A nanobody against the flagellar protein FlgN

A glutamate on the helical surface of FlgN, a flagellar protein from Gemmatimonadetes, is the landmark of this binding site. The starting nanobody surrounds it with an arginine, a tryptophan and a tyrosine. All structures and binding effects described here are computed predictions, and experiments might tell a different story.

Target sequence: MNIQIPVSAGELIDRITILRLKQARIRDRGKLANVTSELERLDEICERTIGPLEEAPLRVTARLRELEAVNRGIWDVEDKLRALERARDFGTRFIEAARQVYRLNDERHRLKRALSEDYGSAMLEEKSHASADTELDPA

Starting nanobody: QVQLVESGGALVQPGGSLRLSCAASGFTVSDYAMRWYRQAPGKEREWVAGMYGSRGSTSYEDSVKGRFTISRDDARNTVYLQMNSLKPEDTAVYYCNVYIKEEYWGQGTQVTVSS

The two are predicted to dock like this:
């Protein structure tokens, strides 16, 4: 059963970049088939709703490239954390890696918000702004 | 006191190469996302390249990918932008950037690509 919820453009794009990363890195054929199927579905939704990402304005494609790299960074640091855990190495290297996950996720959040503002938040903001203008006018 | 100082901008001929430097102080460059931007006359400042995380994941704006390389020297706390196959449209002031609770920018360094 697939549950459908409203999501921002930034959340949709973030999920696409994560699935692309998984598709490039996962070797298990069953997991890869699931990832590929999910990515195909999200690509279709993306094209139908906000359009092809590769044809977006420079501002959007730049943020997409940054988000891809940030998500690669998170994956790599999480792999490092798992290796340090297996080695029982909880010293300085573990602490530094854990802080990198936090900082990379802060960057990811900023990029997702910026992408949402490019596509959906501008329309949502215009609706909120119009409501505020209406309140100011009739009083 | 976060500070970024760019250098290495010059006048070069099309097809030439140039390496920009961004000397950082007040923070460790491997701890934060480091970015290069550029601004051509009359245009908005545009993202060019970024380096993310201590492992140095990189990304590039599509028009510079394959020509430009961002790199880092942790011992010198310095970020570089190696620019190869330079074109007239690469002419701009190049800025180094970091976000640490707020945006920090250097003063910029002028790159001019002209015959």

Residues are numbered sequentially along each chain, without an antibody numbering scheme. The landmark is target Glu66, and the binder residues around it are Arg35, Trp47 and Tyr52. Nearby, the target offers a small nonpolar patch at Ala69 and Val70, while its Gln100, Arg103, Glu107 and Arg110 form a polar strip. The binder engages the site with its framework and its three variable loops, CDR1 to CDR3. Each round is compared with the baseline, the best design so far.

Round 1 makes replacements in CDR1 and CDR3. Here's what p.Tyr32Asn/p.Tyr99Leu does to this binder: it sharply lowers predicted affinity. In the baseline, Tyr32 rests against target Arg103 and Tyr99 against target Arg110, whereas the variant cannot be placed reliably on the target. Aromatic rings offer broad faces for arginine to lie on, so losing both may be the problem, but neither replacement can be blamed alone.

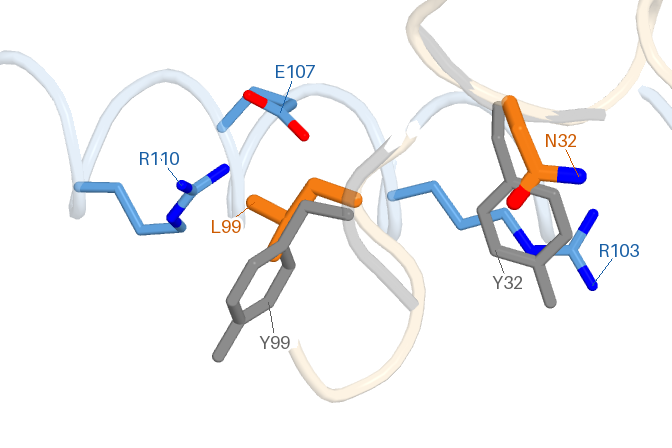
An overlay of p.Tyr32Asn/p.Tyr99Leu near target Arg103, Glu107 and Arg110, with old side chains in gray, new ones in orange and target residues in blue. Here and below, any dashes link polar atoms that lie close in one sampled model; only those that persist from model to model count as bonds in the text.

Round 2 returns to position 32. Of the baseline and the p.Tyr32Arg variant, neither is predicted to be the better binder. Arg32 lies against target Arg103 much as the tyrosine does, although it brings positive charges close together. The flat ends of arginines can stack, which may offset the repulsion. The baseline keeps Tyr32.

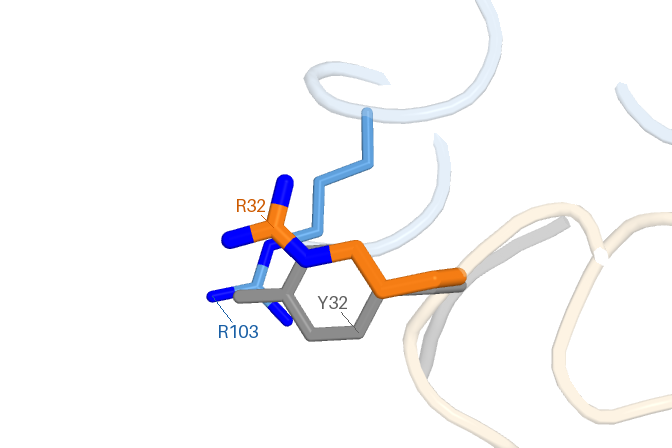
The p.Tyr32Arg replacement beside target Arg103.

In round 3, the binder carrying p.Tyr52Arg in CDR2 shows a large predicted loss of affinity relative to the baseline. Tyr52 hydrogen-bonds to target Glu66 and lays its ring against Glu66, Ala69 and Val70. Arginine could in principle pair with the glutamate, yet no dependable binding arrangement emerges. A flexible, charged chain is probably a poor cover for the nonpolar patch, and Tyr52 stays.

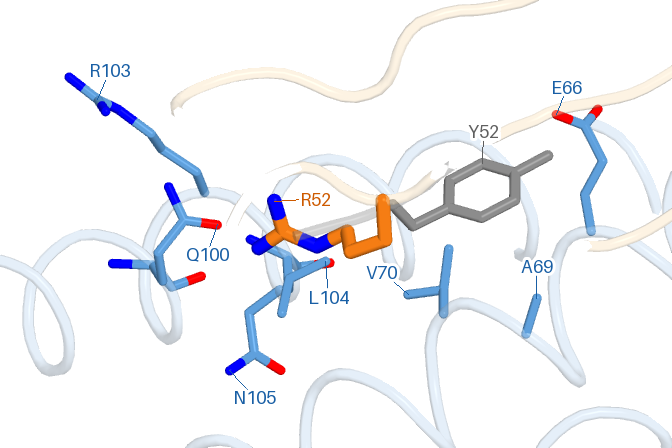
An overlay of p.Tyr52Arg among target residues including Glu66, Ala69 and Val70.

Round 4 introduces p.Arg35Asp/p.Tyr99Asp, and its predicted effect is a steep drop in affinity. Binder Arg35, in CDR1, forms salt bridges with target Glu66 and Glu107, despite the nearby positive charge of Arg110. The variant has no trustworthy placement. Aspartate at 35 would face those glutamates with a like charge, a plausible cause, but Tyr99 also loses the ring that meets Arg110, so the effects cannot be separated. The starting design remains the baseline.

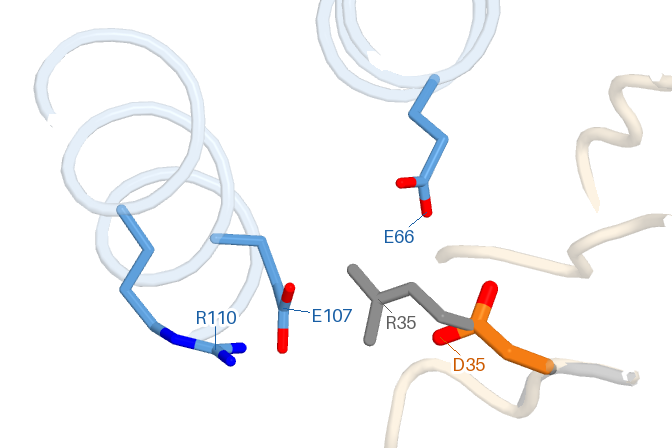
An overlay of p.Arg35Asp with target Glu66, Glu107 and Arg110.

Round 5 sets the baseline against p.Gly56Ser in CDR2, and the better predicted binder is the variant. Gly56 has no stable contact, and Ser56 only grazes target Asp76. Elsewhere, the backbone of binder Ser30 gains a hydrogen bond to target Gln100, while Ser54 loses its hold on Gln100 and Ser57 loses its bond to the backbone of target Ala69. These contacts do not clearly explain the gain, though serine may restrict a loop that glycine leaves flexible. Ser56 joins the baseline.

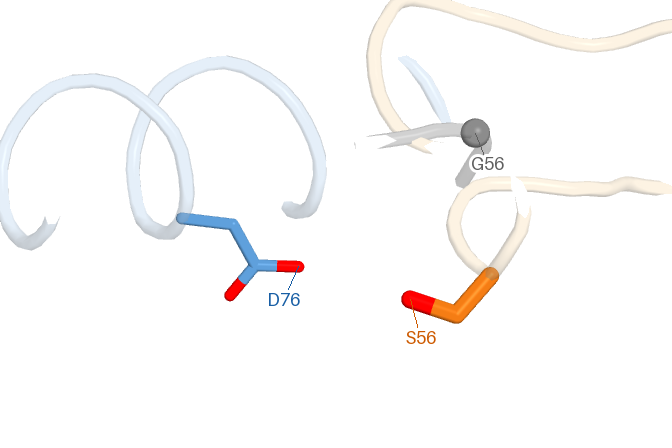
An overlay of p.Gly56Ser near target Asp76.

In round 6, compared with the baseline, the binder carrying p.Ser59Arg in CDR2 shows a severe loss of predicted affinity. Ser59 now hydrogen-bonds to the backbone of target Arg65, which puts it very near the helix. With arginine there, the complex has no convincing arrangement. The long side chain probably lacks room, and it would add positive charge near target Arg65 and Arg72. The replacement is dropped.

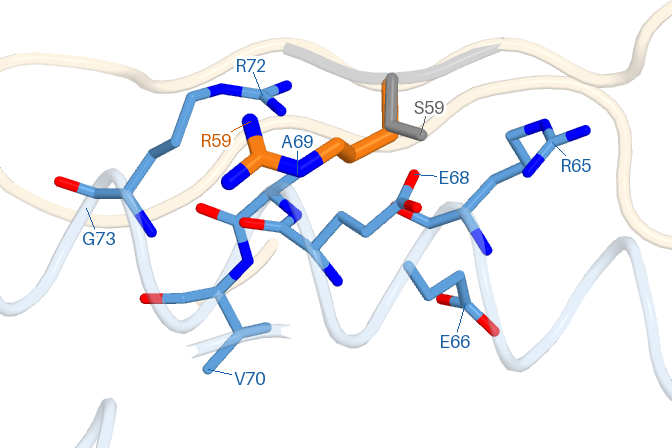
An overlay of p.Ser59Arg along the target helix that includes Arg65, Ala69 and Arg72.

Round 7 moves to CDR1. Here's what p.Asp31Gln does: it raises predicted affinity. Asp31 lies against target Arg103 and forms a salt bridge with it. Gln31 hydrogen-bonds to that arginine instead and also reaches target Glu96. A longer, neutral side chain may suit a spot with both charges nearby, and an exposed salt bridge often contributes little because water competes for it. Gln31 is carried forward.

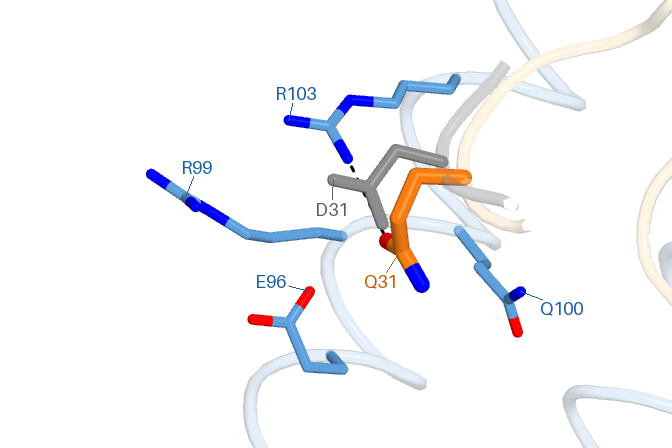
The p.Asp31Gln replacement with target Glu96, Arg99, Gln100 and Arg103.

Round 8 pits the baseline against p.Gln31Trp/p.Tyr99Trp, and the baseline is predicted to bind far better. Trp31 touches target Glu96 and Arg103 but lacks the glutamine's hydrogen bond to Arg103. Trp99 still meets target Arg110, yet binder Glu103 loses its salt bridge to that residue. The bulkier rings may be displacing useful polar interactions, though either replacement could be responsible. Neither is kept.

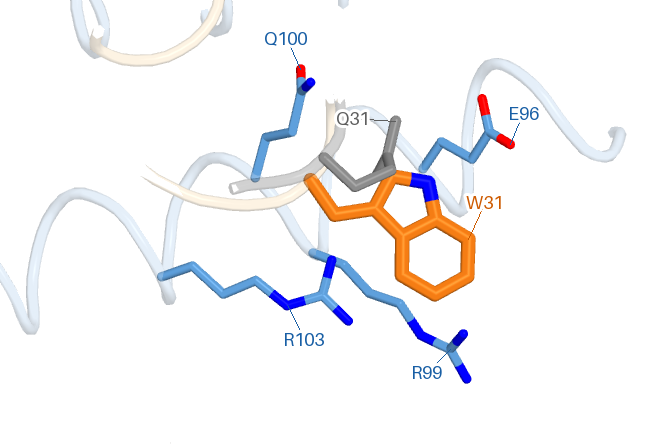
The p.Gln31Trp replacement with target Glu96, Arg99, Gln100 and Arg103.

In round 9, the binder carrying p.Glu103Asp in CDR3 shows essentially no change in predicted affinity from the baseline. Both acids form a salt bridge with target Arg110, which suggests that the pairing can accommodate a shorter side chain. The baseline retains Glu103.

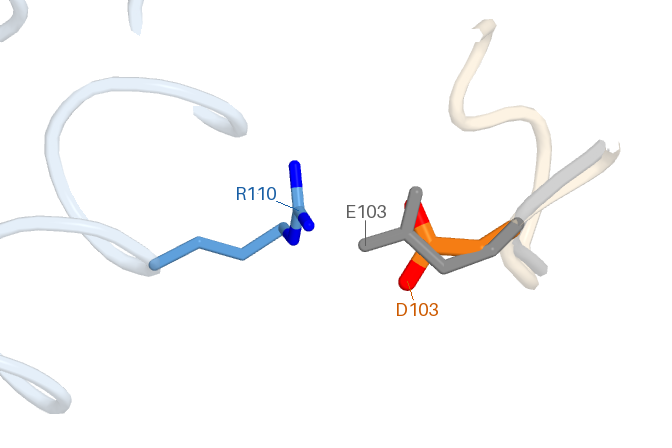
The p.Glu103Asp replacement beside target Arg110.

Round 10 makes the CDR2 replacement p.Thr58Val, which leaves predicted affinity about where it was. Threonine and valine both hydrogen-bond to target Arg72 through their backbone. Exchanging a side-chain hydroxyl for a methyl group leaves that bond available, which likely explains the indifference. Thr58 stays.

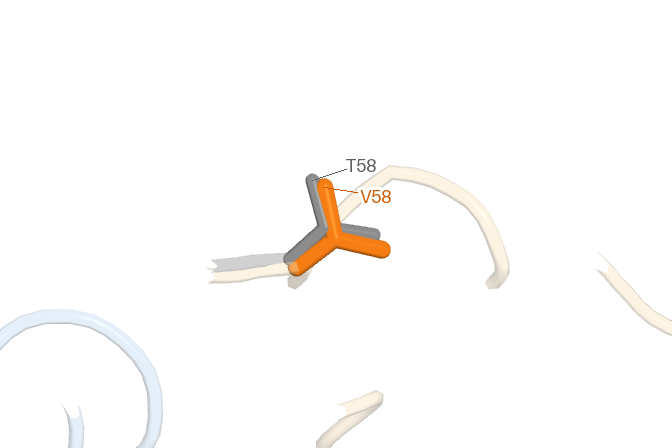
The p.Thr58Val replacement, with no target residue near enough to be drawn.

In round 11, between the baseline and the CDR1 variant p.Ser30Val, the prediction favors neither. Val30 preserves the backbone hydrogen bond that Ser30 makes to target Gln100, so here too the side chain seems secondary. Binder Gln31 loses touch with target Glu96 at no evident cost. Ser30 is retained.

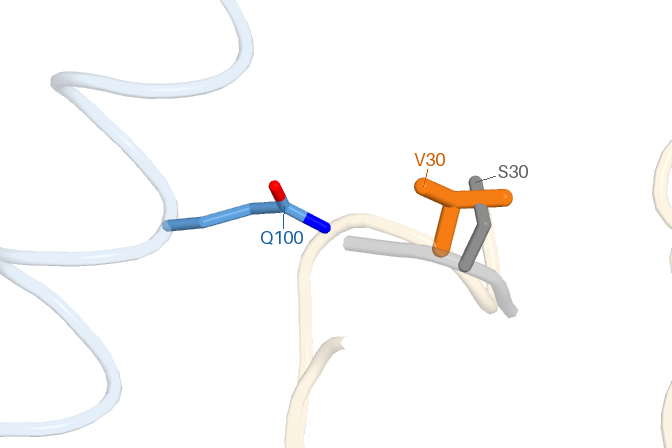
The p.Ser30Val replacement beside target Gln100.

In round 12, the binder carrying p.Arg55Trp/p.Ser59Gly, both in CDR2, shows a predicted gain in affinity over the baseline. Arg55 has no consistent partner, whereas Trp55 settles against target Val77, Lys80 and Ala97. Gly59 gives up the serine's bond to the backbone of target Arg65 and only brushes Ala69 and Arg72. Meanwhile, binder Ser54 regains its backbone hydrogen bond to target Gln100, and Ser57 comes to rest against target Arg72.

The tryptophan plausibly covers nonpolar surface, including the hydrocarbon stem of the lysine, while glycine may let the loop sit closer. Neither is tested alone, so the credit belongs to the pair, and both enter the baseline.

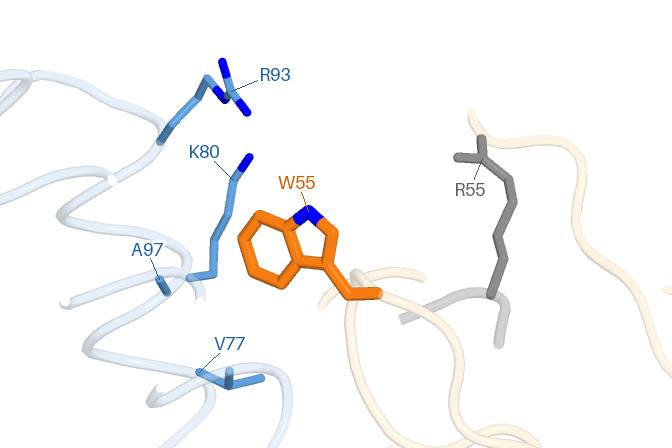
An overlay of p.Arg55Trp with target Val77, Lys80, Arg93 and Ala97.

Round 13 revisits position 58. Here's what p.Thr58Ser does to this binder: it keeps predicted affinity roughly unchanged. The backbone bond to target Arg72 survives, as it does with valine, again suggesting that the side chain matters little. Binder Gln31 loses its hydrogen bond to target Arg103 without an apparent penalty. The baseline keeps Thr58.

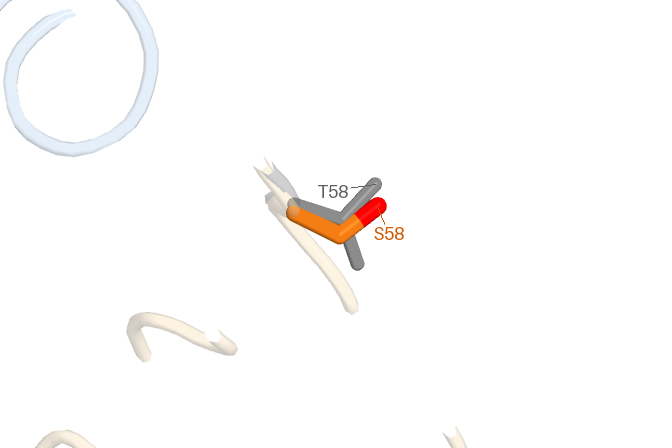
The p.Thr58Ser replacement, with no target residue within drawing range.

Round 14 compares the baseline with p.Gln31Phe, and neither is expected to bind better. By now Gln31 touches target Glu96 and hydrogen-bonds to Gln100 and Arg103. Phe31 keeps only the backbone bond to Gln100 and lays its ring against target Arg99 and Arg103, while binder Ser57 loses contact with target Arg72. Ring contacts apparently compensate for the lost polar ones, so round 8 cannot be read as a ban on aromatics here. Gln31 remains.

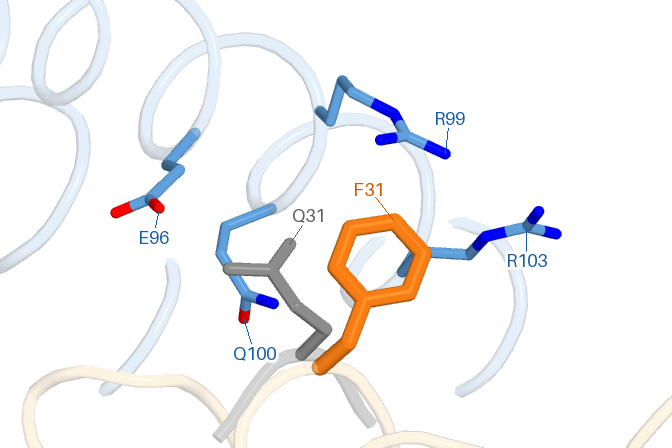
The p.Gln31Phe replacement with target Glu96, Arg99, Gln100 and Arg103.

In round 15, the binder carrying p.Tyr52Leu shows a large predicted loss of affinity against the baseline. As with arginine at this position, no reliable complex emerges. Leucine is nonpolar enough for target Ala69 and Val70, but it is shorter than tyrosine and cannot hydrogen-bond to Glu66 through its side chain. Together, the two variants suggest that this spot needs both a ring and a polar tip.

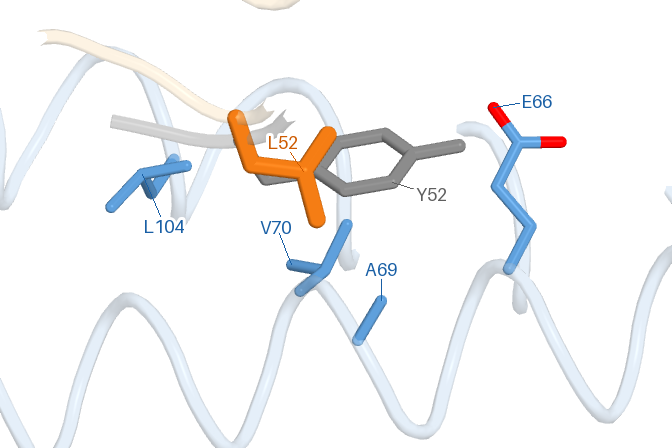
An overlay of p.Tyr52Leu with target Glu66, Ala69, Val70 and Leu104.

The best design overall is therefore the round 12 baseline, carrying p.Asp31Gln/p.Arg55Trp/p.Gly56Ser/p.Ser59Gly. It is predicted to bind far better than the start, with a confidently modelled interface.

Final nanobody: QVQLVESGGALVQPGGSLRLSCAASGFTVSQYAMRWYRQAPGKEREWVAGMYGSWSSTGYEDSVKGRFTISRDDARNTVYLQMNSLKPEDTAVYYCNVYIKEEYWGQGTQVTVSS

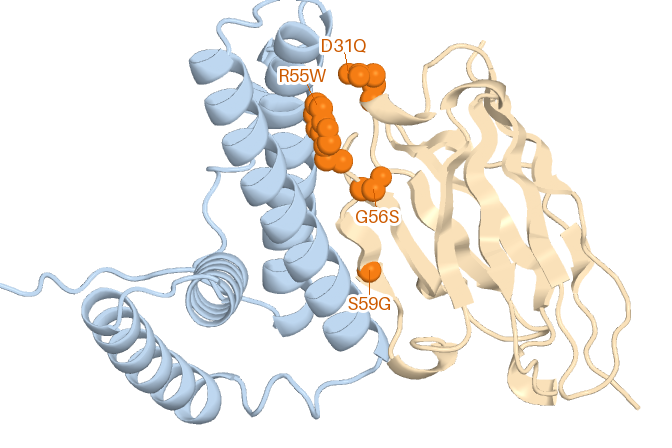
The whole final complex, with the target in pale blue, the binder in pale orange and the side chains that differ from the start as orange spheres.

For this target, the predictions favor a binder that keeps Tyr52 over target Glu66, Ala69 and Val70, and Arg35 between target Glu66 and Glu107. Target Arg110 is met by Tyr99 and by either acid at binder position 103, though the evidence for Arg35 and Tyr99 comes only from paired replacements. Facing target Arg103, position 31 does better with glutamine than aspartate and also accepts phenylalanine, while position 32 takes tyrosine or arginine. In CDR2, the predictions favor serine at 56, and tryptophan at 55, against target Val77, Lys80 and Ala97, together with glycine at 59. Positions 30 and 58 bond through their backbone and tolerate the small side chains tried. Framework Trp47, Glu61 and Asp62 also contact the target but are untested.

The changes to avoid, by these predictions, are arginine or leucine at 52, arginine at 59, and the paired replacements that exchange Tyr99 while also putting tryptophan at 31, asparagine at 32 or aspartate at 35.